The target is a DUF4326 domain-containing protein from bacteria.

Target sequence: MPQTKVVNVNRDQYDVYIGRGSIWGNPFRIGVDGTRKEVIDKYRIYLENNEKLLYHLQTLRGKRLGCYCKPKDCHGDVIVNTLNNVLGI

Starting nanobody (VHH), with both chains numbered sequentially: QVQLQESGGGLVQPGGSLRLSCAASGSISSTATRGWYRQAPGKQRELVAAILSPRVPIYADSVKGRFTISRDNAKNTVYLQMNSLKPEDTAVYYCTAAYIRDDVKYWGQGTQVTVSS

Co-folded model of the target and the binder:
Amino acid sequence: MPQTKVVNVNRDQYDVYIGRGSIWGNPFRIGVDGTRKEVIDKYRIYLENNEKLLYHLQTLRGKRLGCYCKPKDCHGDVIVNTLNNVLGI
Amino acid sequence: QVQLQESGGGLVQPGGSLRLSCAASGSISSTATRGWYRQAPGKQRELVAAILSPRVPIYADSVKGRFTISRDNAKNTVYLQMNSLKPEDTAVYYCTAAYIRDDVKYWGQGTQVTVSS
Repeated sequence: MPQTKVVNVNRDQYDVYIGRGSIWGNPFRIGVDGTRKEVIDKYRIYLENNEKLLYHLQTLRGKRLGCYCKPKDCHGDVIVNTLNNVLGI
Repeated sequence: QVQLQESGGGLVQPGGSLRLSCAASGSISSTATRGWYRQAPGKQRELVAAILSPRVPIYADSVKGRFTISRDNAKNTVYLQMNSLKPEDTAVYYCTAAYIRDDVKYWGQGTQVTVSS
């Protein structure tokens, strides 16, 4: 099974959209809730405490996760790290 | 800082059962991911089962229906009930505690499970 990865929706084909408007979207906004790093760190805590998202997390295994962020860091990196590194699947 | 200690490993016949325990010393949040991994000789370590948050279990396909992960937060302990054991389940089993919120992951030292006649 391929590893889960984040792709830029304008540059690559994707399987699941994870940006704003999806259940996976980062509710924390750069400039309002912190820097890029700070809002990503807030997303880590948000995901860890969100059983509904964790329940659905397995559906993302092996998929290309579409967002507008890449090559910049984003919340999609948290999702990928959880699947690929925290769980190792 | 957390220390994890596995117990319950041993030698068992095919078709038998074992229950592994993983006690944690120190404070672990109920939102921590707790898991079991195994490594057979010459193979990569692989996920066996994990609990994401208090109630979200996941299993490797090879153990679904035979193994059950559970957690007892009062005892700061996770369990792996292994039924219908096969020789292919022979491995060192490691428990883990990890937080999605950061890169901190704790590993136990491992316990040997051997399934053989």

Every structure and every effect on binding described here comes from computation, not from an experiment.

## Design 1

The Val56Ser + Tyr99Met + Lys105Tyr variant probably binds much less strongly than the starting nanobody. Originally, binder Val56 rests against target Leu54, Tyr99 grazes target Glu48, and Lys105 hydrogen-bonds to the backbone of target Val86. The variant has no reliable modelled pose, so no single edit can be blamed. The starting sequence remains the working design.

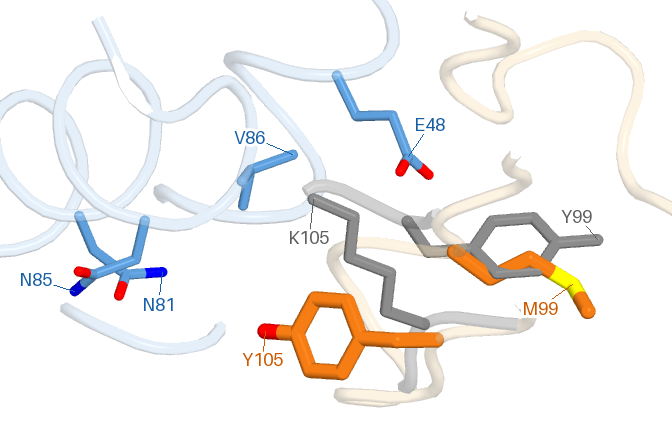
Lys105Tyr and Tyr99Met laid onto the earlier pose near target Glu48, Asn85 and Val86, with old side chains gray, new ones orange and target residues blue. Here and below, any dashes link polar atoms that lie close in one sampled model; the text counts only contacts that most of the models share.

## Design 2

With Ile58Leu, the binder is predicted to hold the target more firmly. In CDR2, isoleucine lies against target Gln58 and Leu87, while leucine keeps only Gln58. That shorter reach doesn't explain the gain, though moving the branch point away from the backbone may ease the fit. Leu58 enters the working design.

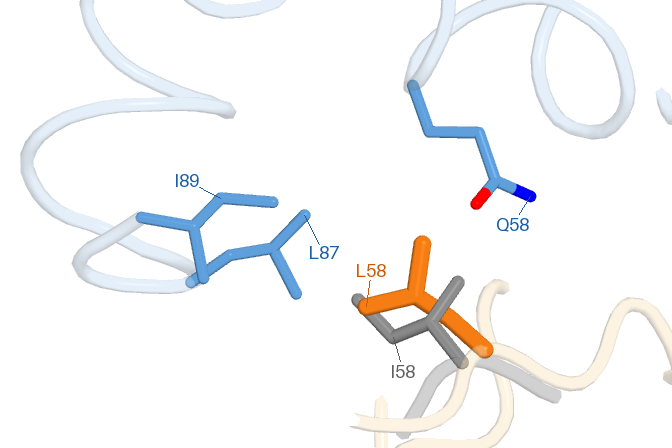
Ile58Leu beside target Gln58, Leu87 and Ile89.

## Design 3

Set against the working design, Ser53Leu + Arg101Glu + Lys105Thr has far inferior predicted binding. Binder Ser53 and Arg101 normally both engage target Glu48, through a backbone hydrogen bond and a salt bridge respectively, while Lys105 bonds to the target's Val86 backbone. Putting glutamate next to Glu48 could cause repulsion, but with combined edits and no dependable pose, that is a guess.

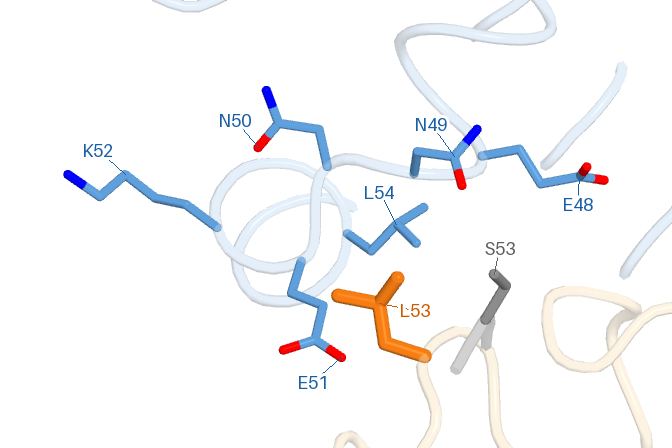
Ser53Leu laid onto the earlier pose near target Glu48, Asn49 and Glu51.

## Design 4

With Leu58Asn applied, binding is presumably much reduced. Asparagine still sits against target Gln58 and adds a hydrogen bond to it, and binder Lys105 gains one to the backbone of target Asn85. The likely lesson is that nonpolar surface matters more here than an amide bond that water could supply equally well. Leu58 stays.

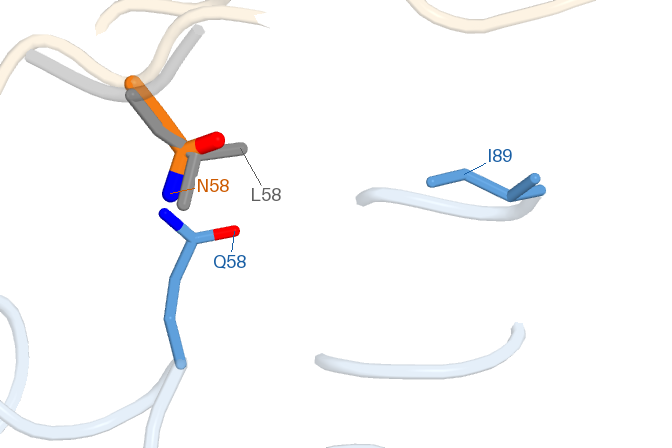
Leu58Asn beside target Gln58 and Ile89.

## Design 5

In the Val56Ile variant, predicted recognition of the target is poorer than in the working design. The CDR2 valine nestles against target Glu51, Leu54 and Tyr55, whereas isoleucine retains only Tyr55. The extra carbon apparently keeps the side chain from settling against this helix, so valine is kept.

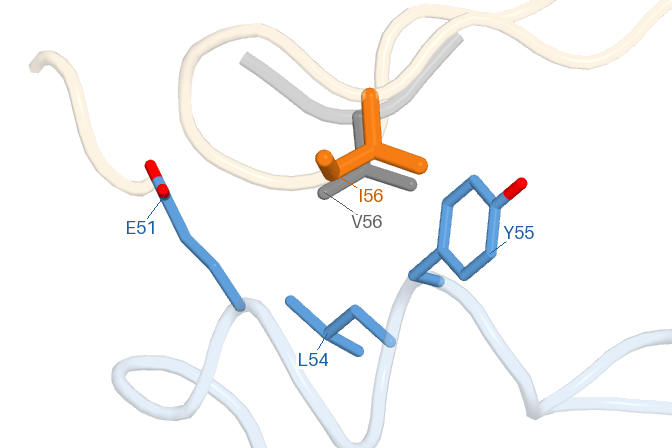
Val56Ile with target Glu51, Leu54 and Tyr55.

## Design 6

With Tyr99Leu + Arg101His + Asp102Asn in CDR3, computed binding comes out weaker than for the working design. Binder position 99 still only brushes target Glu48, and 102 has no lasting contact either way. His101 lies against target Arg44, Ile45 and Glu48 and hydrogen-bonds to Glu48, but lacks arginine's salt bridge and backbone bond. Those losses may matter, although the other edits could contribute.

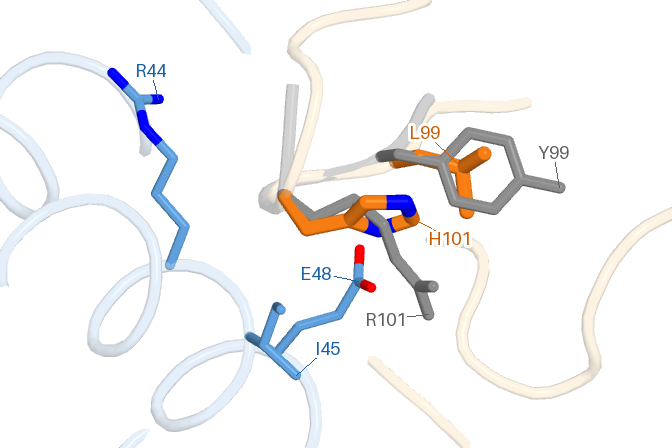
Arg101His and Tyr99Leu near target Arg44, Ile45 and Glu48.

## Design 7

The Tyr99Val variant probably binds much less strongly. Either side chain only skims target Glu48, and the changes appear elsewhere. Binder Tyr37, in the framework, loses its bond to the target's Val86 backbone and its packing on Leu87, and binder Arg101 loses its backbone bond to Glu48. Lys105 newly leans on target Val86. Tyr99 may therefore support the shape of the binding surface, and it stays.

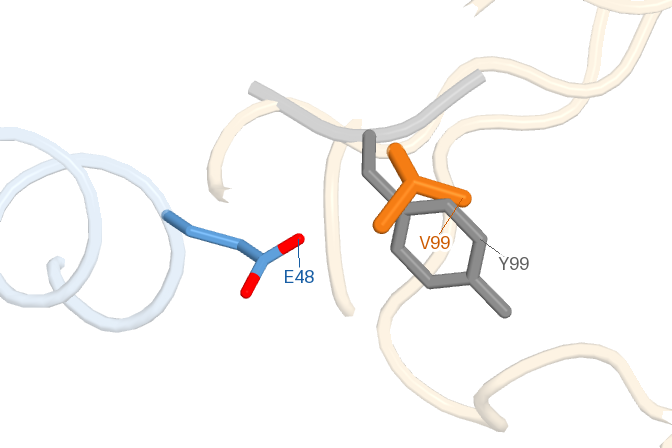
Tyr99Val next to target Glu48.

## Design 8

With Arg101Met, the binder is expected to hold the target far less firmly. Methionine rests on target Ile45 but gives up the salt bridge, backbone bond and packing with Glu48. Binder Thr31 also leaves Glu48, and binder Asp103 loses its salt bridge to target Arg44. A nonpolar side chain seems a poor partner for this carboxylate.

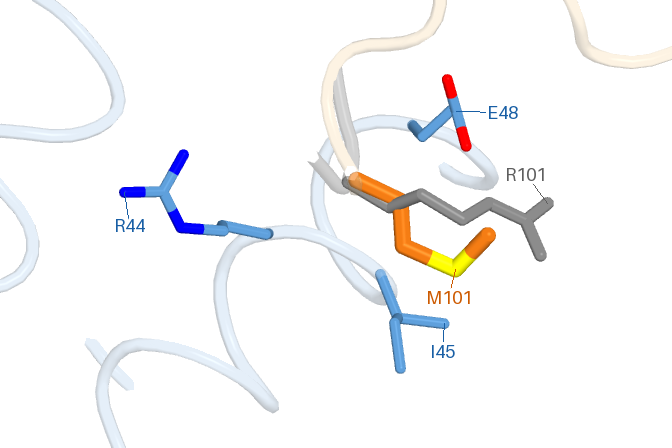
Arg101Met with target Arg44, Ile45 and Glu48.

## Design 9

Compared with the working design, Arg55Leu + Leu58Ile + Arg101Asn shows greatly inferior predicted binding. The edits remove the arginines that form salt bridges to target Glu51 and Glu48, and undo the earlier edit beside target Gln58. Losing charge pairing at both glutamates is a plausible cause, but no trustworthy pose emerges and the effects can't be separated.

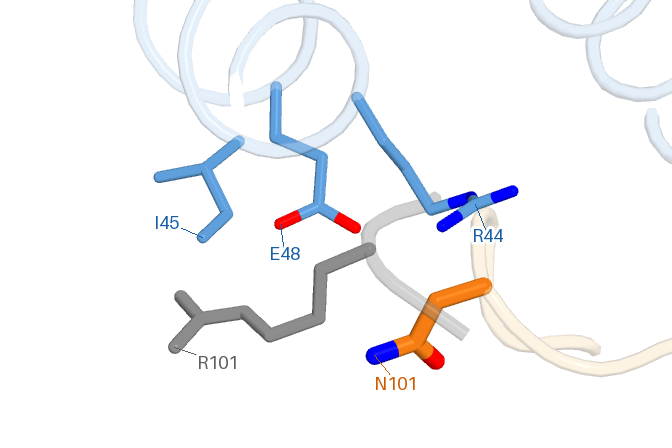
Arg101Asn near target Arg44, Ile45 and Glu48.

## Design 10

With Ile100Arg applied, binding is presumably cut sharply. This CDR3 isoleucine packs against target Glu48 and Thr82, on separate helices, while its backbone hydrogen-bonds to Glu48. The arginine variant can't be placed with any confidence. A long, charged side chain likely fits badly where a compact hydrophobic one sits, so Ile100 remains.

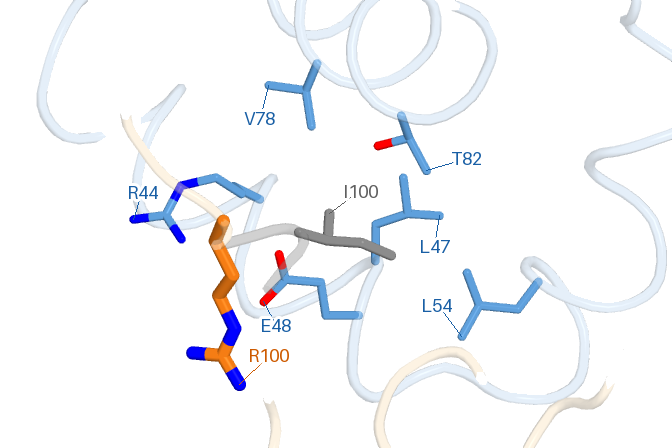
Ile100Arg among target Arg44, Leu47, Glu48 and Thr82.

## Design 11

In the Ser53Lys variant, modelled recognition of the target is far poorer. The CDR2 serine sits against target Glu48 and bonds to its backbone, while lysine bonds to target Asn49 instead. The binder also loses the contacts of Thr31 with Glu48, Pro54 with Glu51, and Asp103 with Arg44. The longer side chain may push the loop off the helix, despite a charge that suits the nearby glutamates.

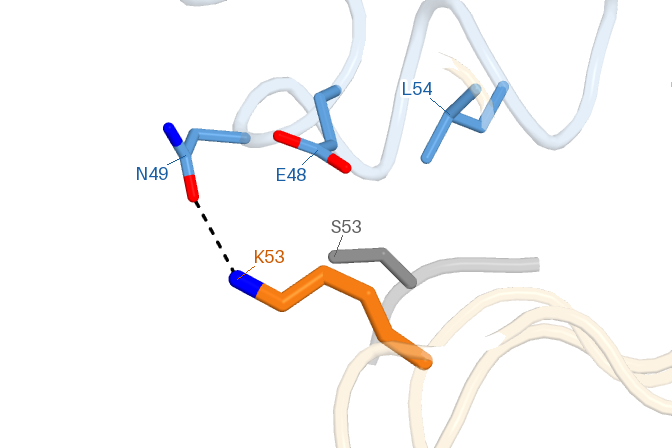
Ser53Lys with target Glu48, Asn49 and Leu54.

## Design 12

With Ile100Glu, predicted binding comes out much weaker than for the working design. Glutamate forms a salt bridge with target Arg44, hydrogen-bonds to Asn81 and touches Val78, Thr82 and Val86, but abandons Glu48. Binder Thr33, Leu58 and Arg101 gain packing, while Thr31, Tyr37 and Pro54 lose some. The new contacts probably can't repay the cost of burying a charge and giving up Glu48. Both charged replacements thus point to a hydrophobic site.

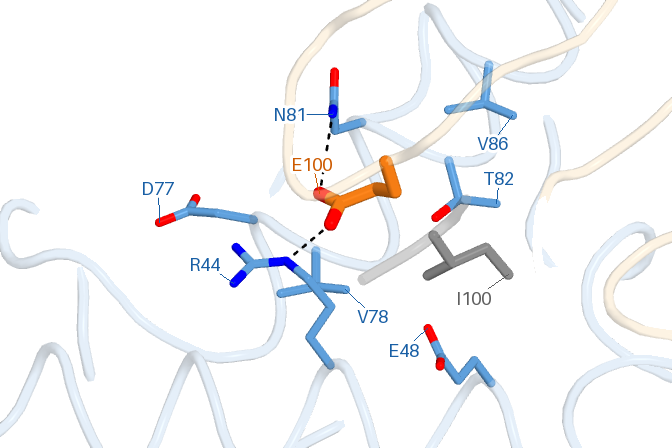
Ile100Glu among target Arg44, Glu48, Asn81 and Thr82.

## Design 13

The Leu52Ile + Leu58Lys + Asp102Glu variant probably binds far less strongly. The pose shifts, with binder position 52 leaving target Leu54 and Leu87 for Ile89. Lys58 hardly reaches target Gln58, and 102 still makes no stable contact. Binder Tyr37 lets go of target Val86 and Leu87, and Ser53 loses its bond to the Glu48 backbone. Disturbed hydrophobic packing in CDR2 is a reasonable explanation, though no edit is isolated.

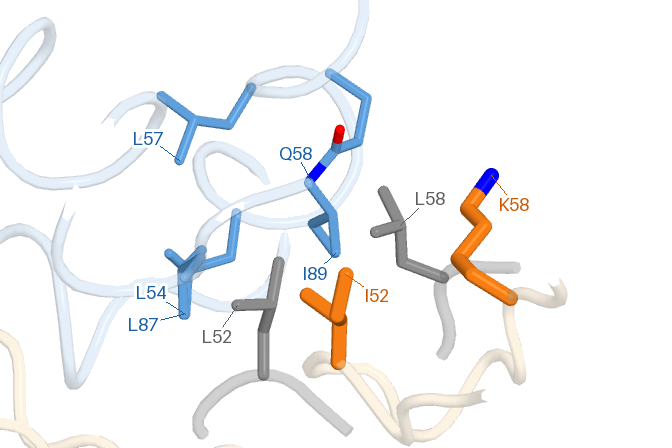
Leu52Ile and Leu58Lys near target Leu54, Gln58, Leu87 and Ile89.

## Design 14

With Pro57Leu + Arg101Ser + Asp103Asn, the binder is predicted to hold the target more firmly. Binder Ser101 rests on target Ile45, keeps the backbone bond to Glu48 and replaces the salt bridge with a hydrogen bond. Asn103 keeps a bond to target Asn81 but drops the salt bridge to Arg44. Position 57 has no persistent contact before or after. Nearby, binder Ser53 switches its hydrogen bond from the Glu48 backbone to target Glu51, which Pro54 no longer touches.

So these CDR3 salt bridges appear dispensable in this combination, perhaps because neutral hydrogen bonds cost less to desolvate. No edit can take the credit alone, and all three enter the working design.

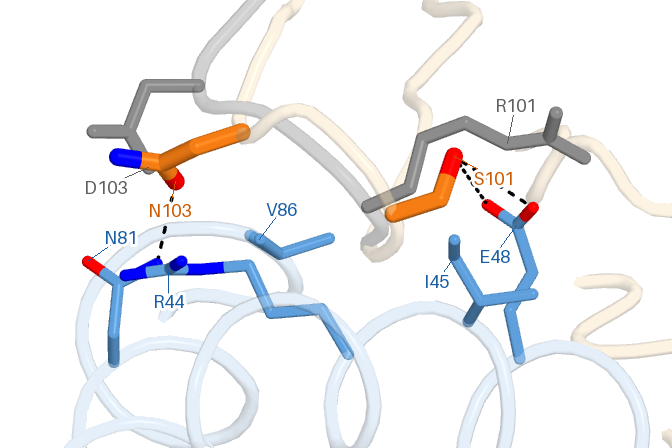
Arg101Ser and Asp103Asn with target Arg44, Ile45, Glu48 and Asn81.

## Design 15

Against the updated working design, Asn103Thr has inferior computed binding. The CDR3 asparagine hydrogen-bonds to target Asn81, which threonine scarcely contacts. Bonds from binder Thr31 to target Glu48 and from Tyr37 to the target's Val86 backbone also disappear. Threonine is probably too short to stand in for the amide, so Asn103 stays.

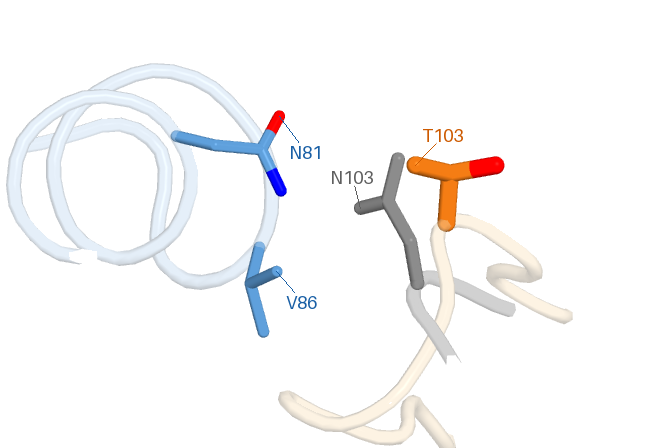
Asn103Thr near target Asn81 and Val86.

## Design 16

With Ser101Thr applied, binding is presumably greatly reduced. Threonine touches target Ile45 and Glu48 but makes neither the side-chain nor the backbone hydrogen bond to Glu48. Binder Tyr37 again loses its bond to target Val86. Although the hydroxyl survives, the added methyl may force it and the backbone out of position. Ser101 is retained.

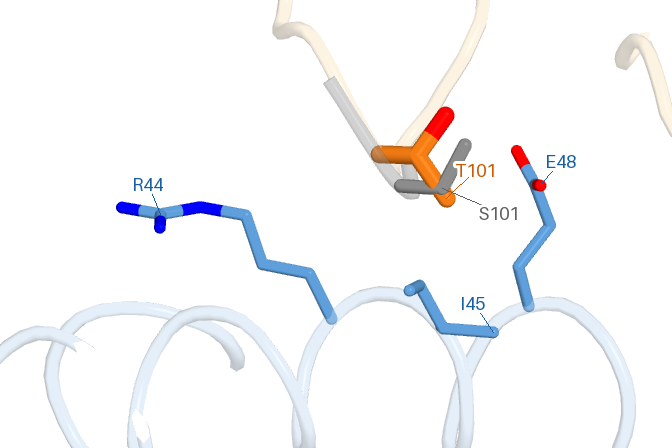
Ser101Thr with target Arg44, Ile45 and Glu48.

## Design 17

In the Ser53Tyr variant, expected recognition of the target is poorer than in the working design. Serine bonds to and rests against target Glu51, whereas tyrosine lies on Asn49. Binder Arg55 loses its backbone bond and packing with Glu51, and Val56 leaves it too. New packing of binder Pro54 on Glu51 and Leu58 on target Leu87 doesn't compensate. As with lysine, bulk here seems to displace CDR2.

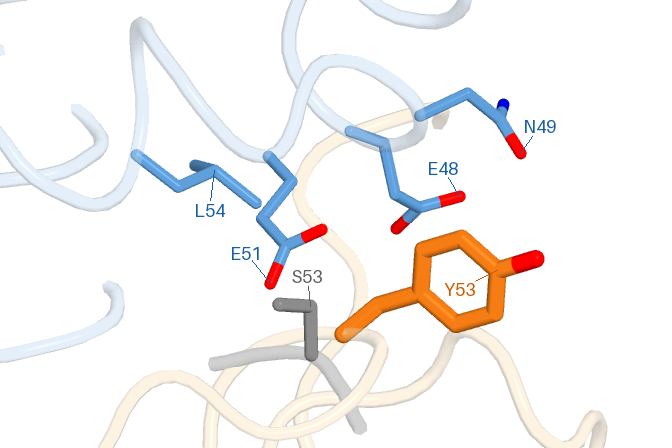
Ser53Tyr near target Glu48, Asn49 and Glu51.

## Design 18

With Thr33Ile, modelled binding comes out stronger than for the working design. The CDR1 threonine only just reaches target Leu87, while isoleucine packs against it. Replacing the hydroxyl with hydrocarbon likely extends the hydrophobic patch around Leu87 enough to offset binder Thr31 losing its hydrogen bond to target Glu48. Ile33 is carried forward.

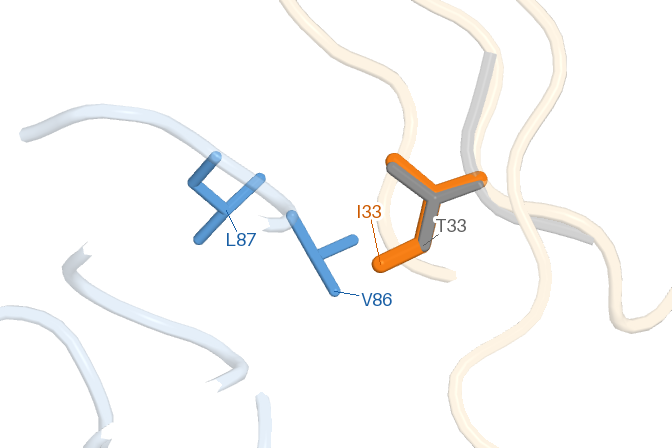
Thr33Ile beside target Val86 and Leu87.

## What the predictions favor

The best design overall carries Thr33Ile + Pro57Leu + Ile58Leu + Arg101Ser + Asp103Asn. It is predicted to bind far better than the starting nanobody, with a confidently modelled interface.

Final sequence: QVQLQESGGGLVQPGGSLRLSCAASGSISSTAIRGWYRQAPGKQRELVAAILSPRVLLYADSVKGRFTISRDNAKNTVYLQMNSLKPEDTAVYYCTAAYISDNVKYWGQGTQVTVSS

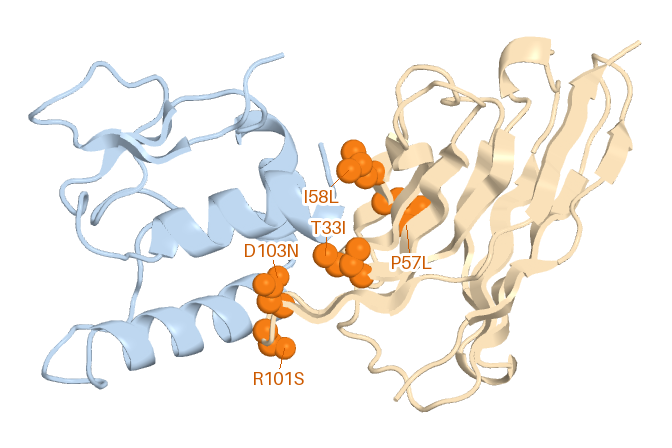
The whole final complex, with the target pale blue, the binder pale orange and side chains that differ from the start as orange spheres.

The predictions favor hydrophobic cover for target Leu54, Leu87 and Ile89, supplied by binder Ile33, Tyr37, Leu47 and Leu52. Binder Tyr37 and Lys105 add hydrogen bonds to the backbone at the target's C-terminal end. Val56 suits target Tyr55, Leu58 suits target Gln58, and Ile100 fits among target Arg44, Leu47, Glu48 and Thr82.

On the polar side, the models favor well-placed hydrogen bonds. Target Glu48 takes them from the backbone of binder positions 100 and 101 and from the Ser101 hydroxyl. Target Glu51 pairs with binder Ser53 and Arg55, and target Asn81 with Asn103.

In the binder, the predictions argue against charge at 100, bulk at 53, isoleucine at 56, asparagine at 58, methionine or threonine at 101, and threonine at 103. They also favor keeping Tyr99, even though it hardly touches the target.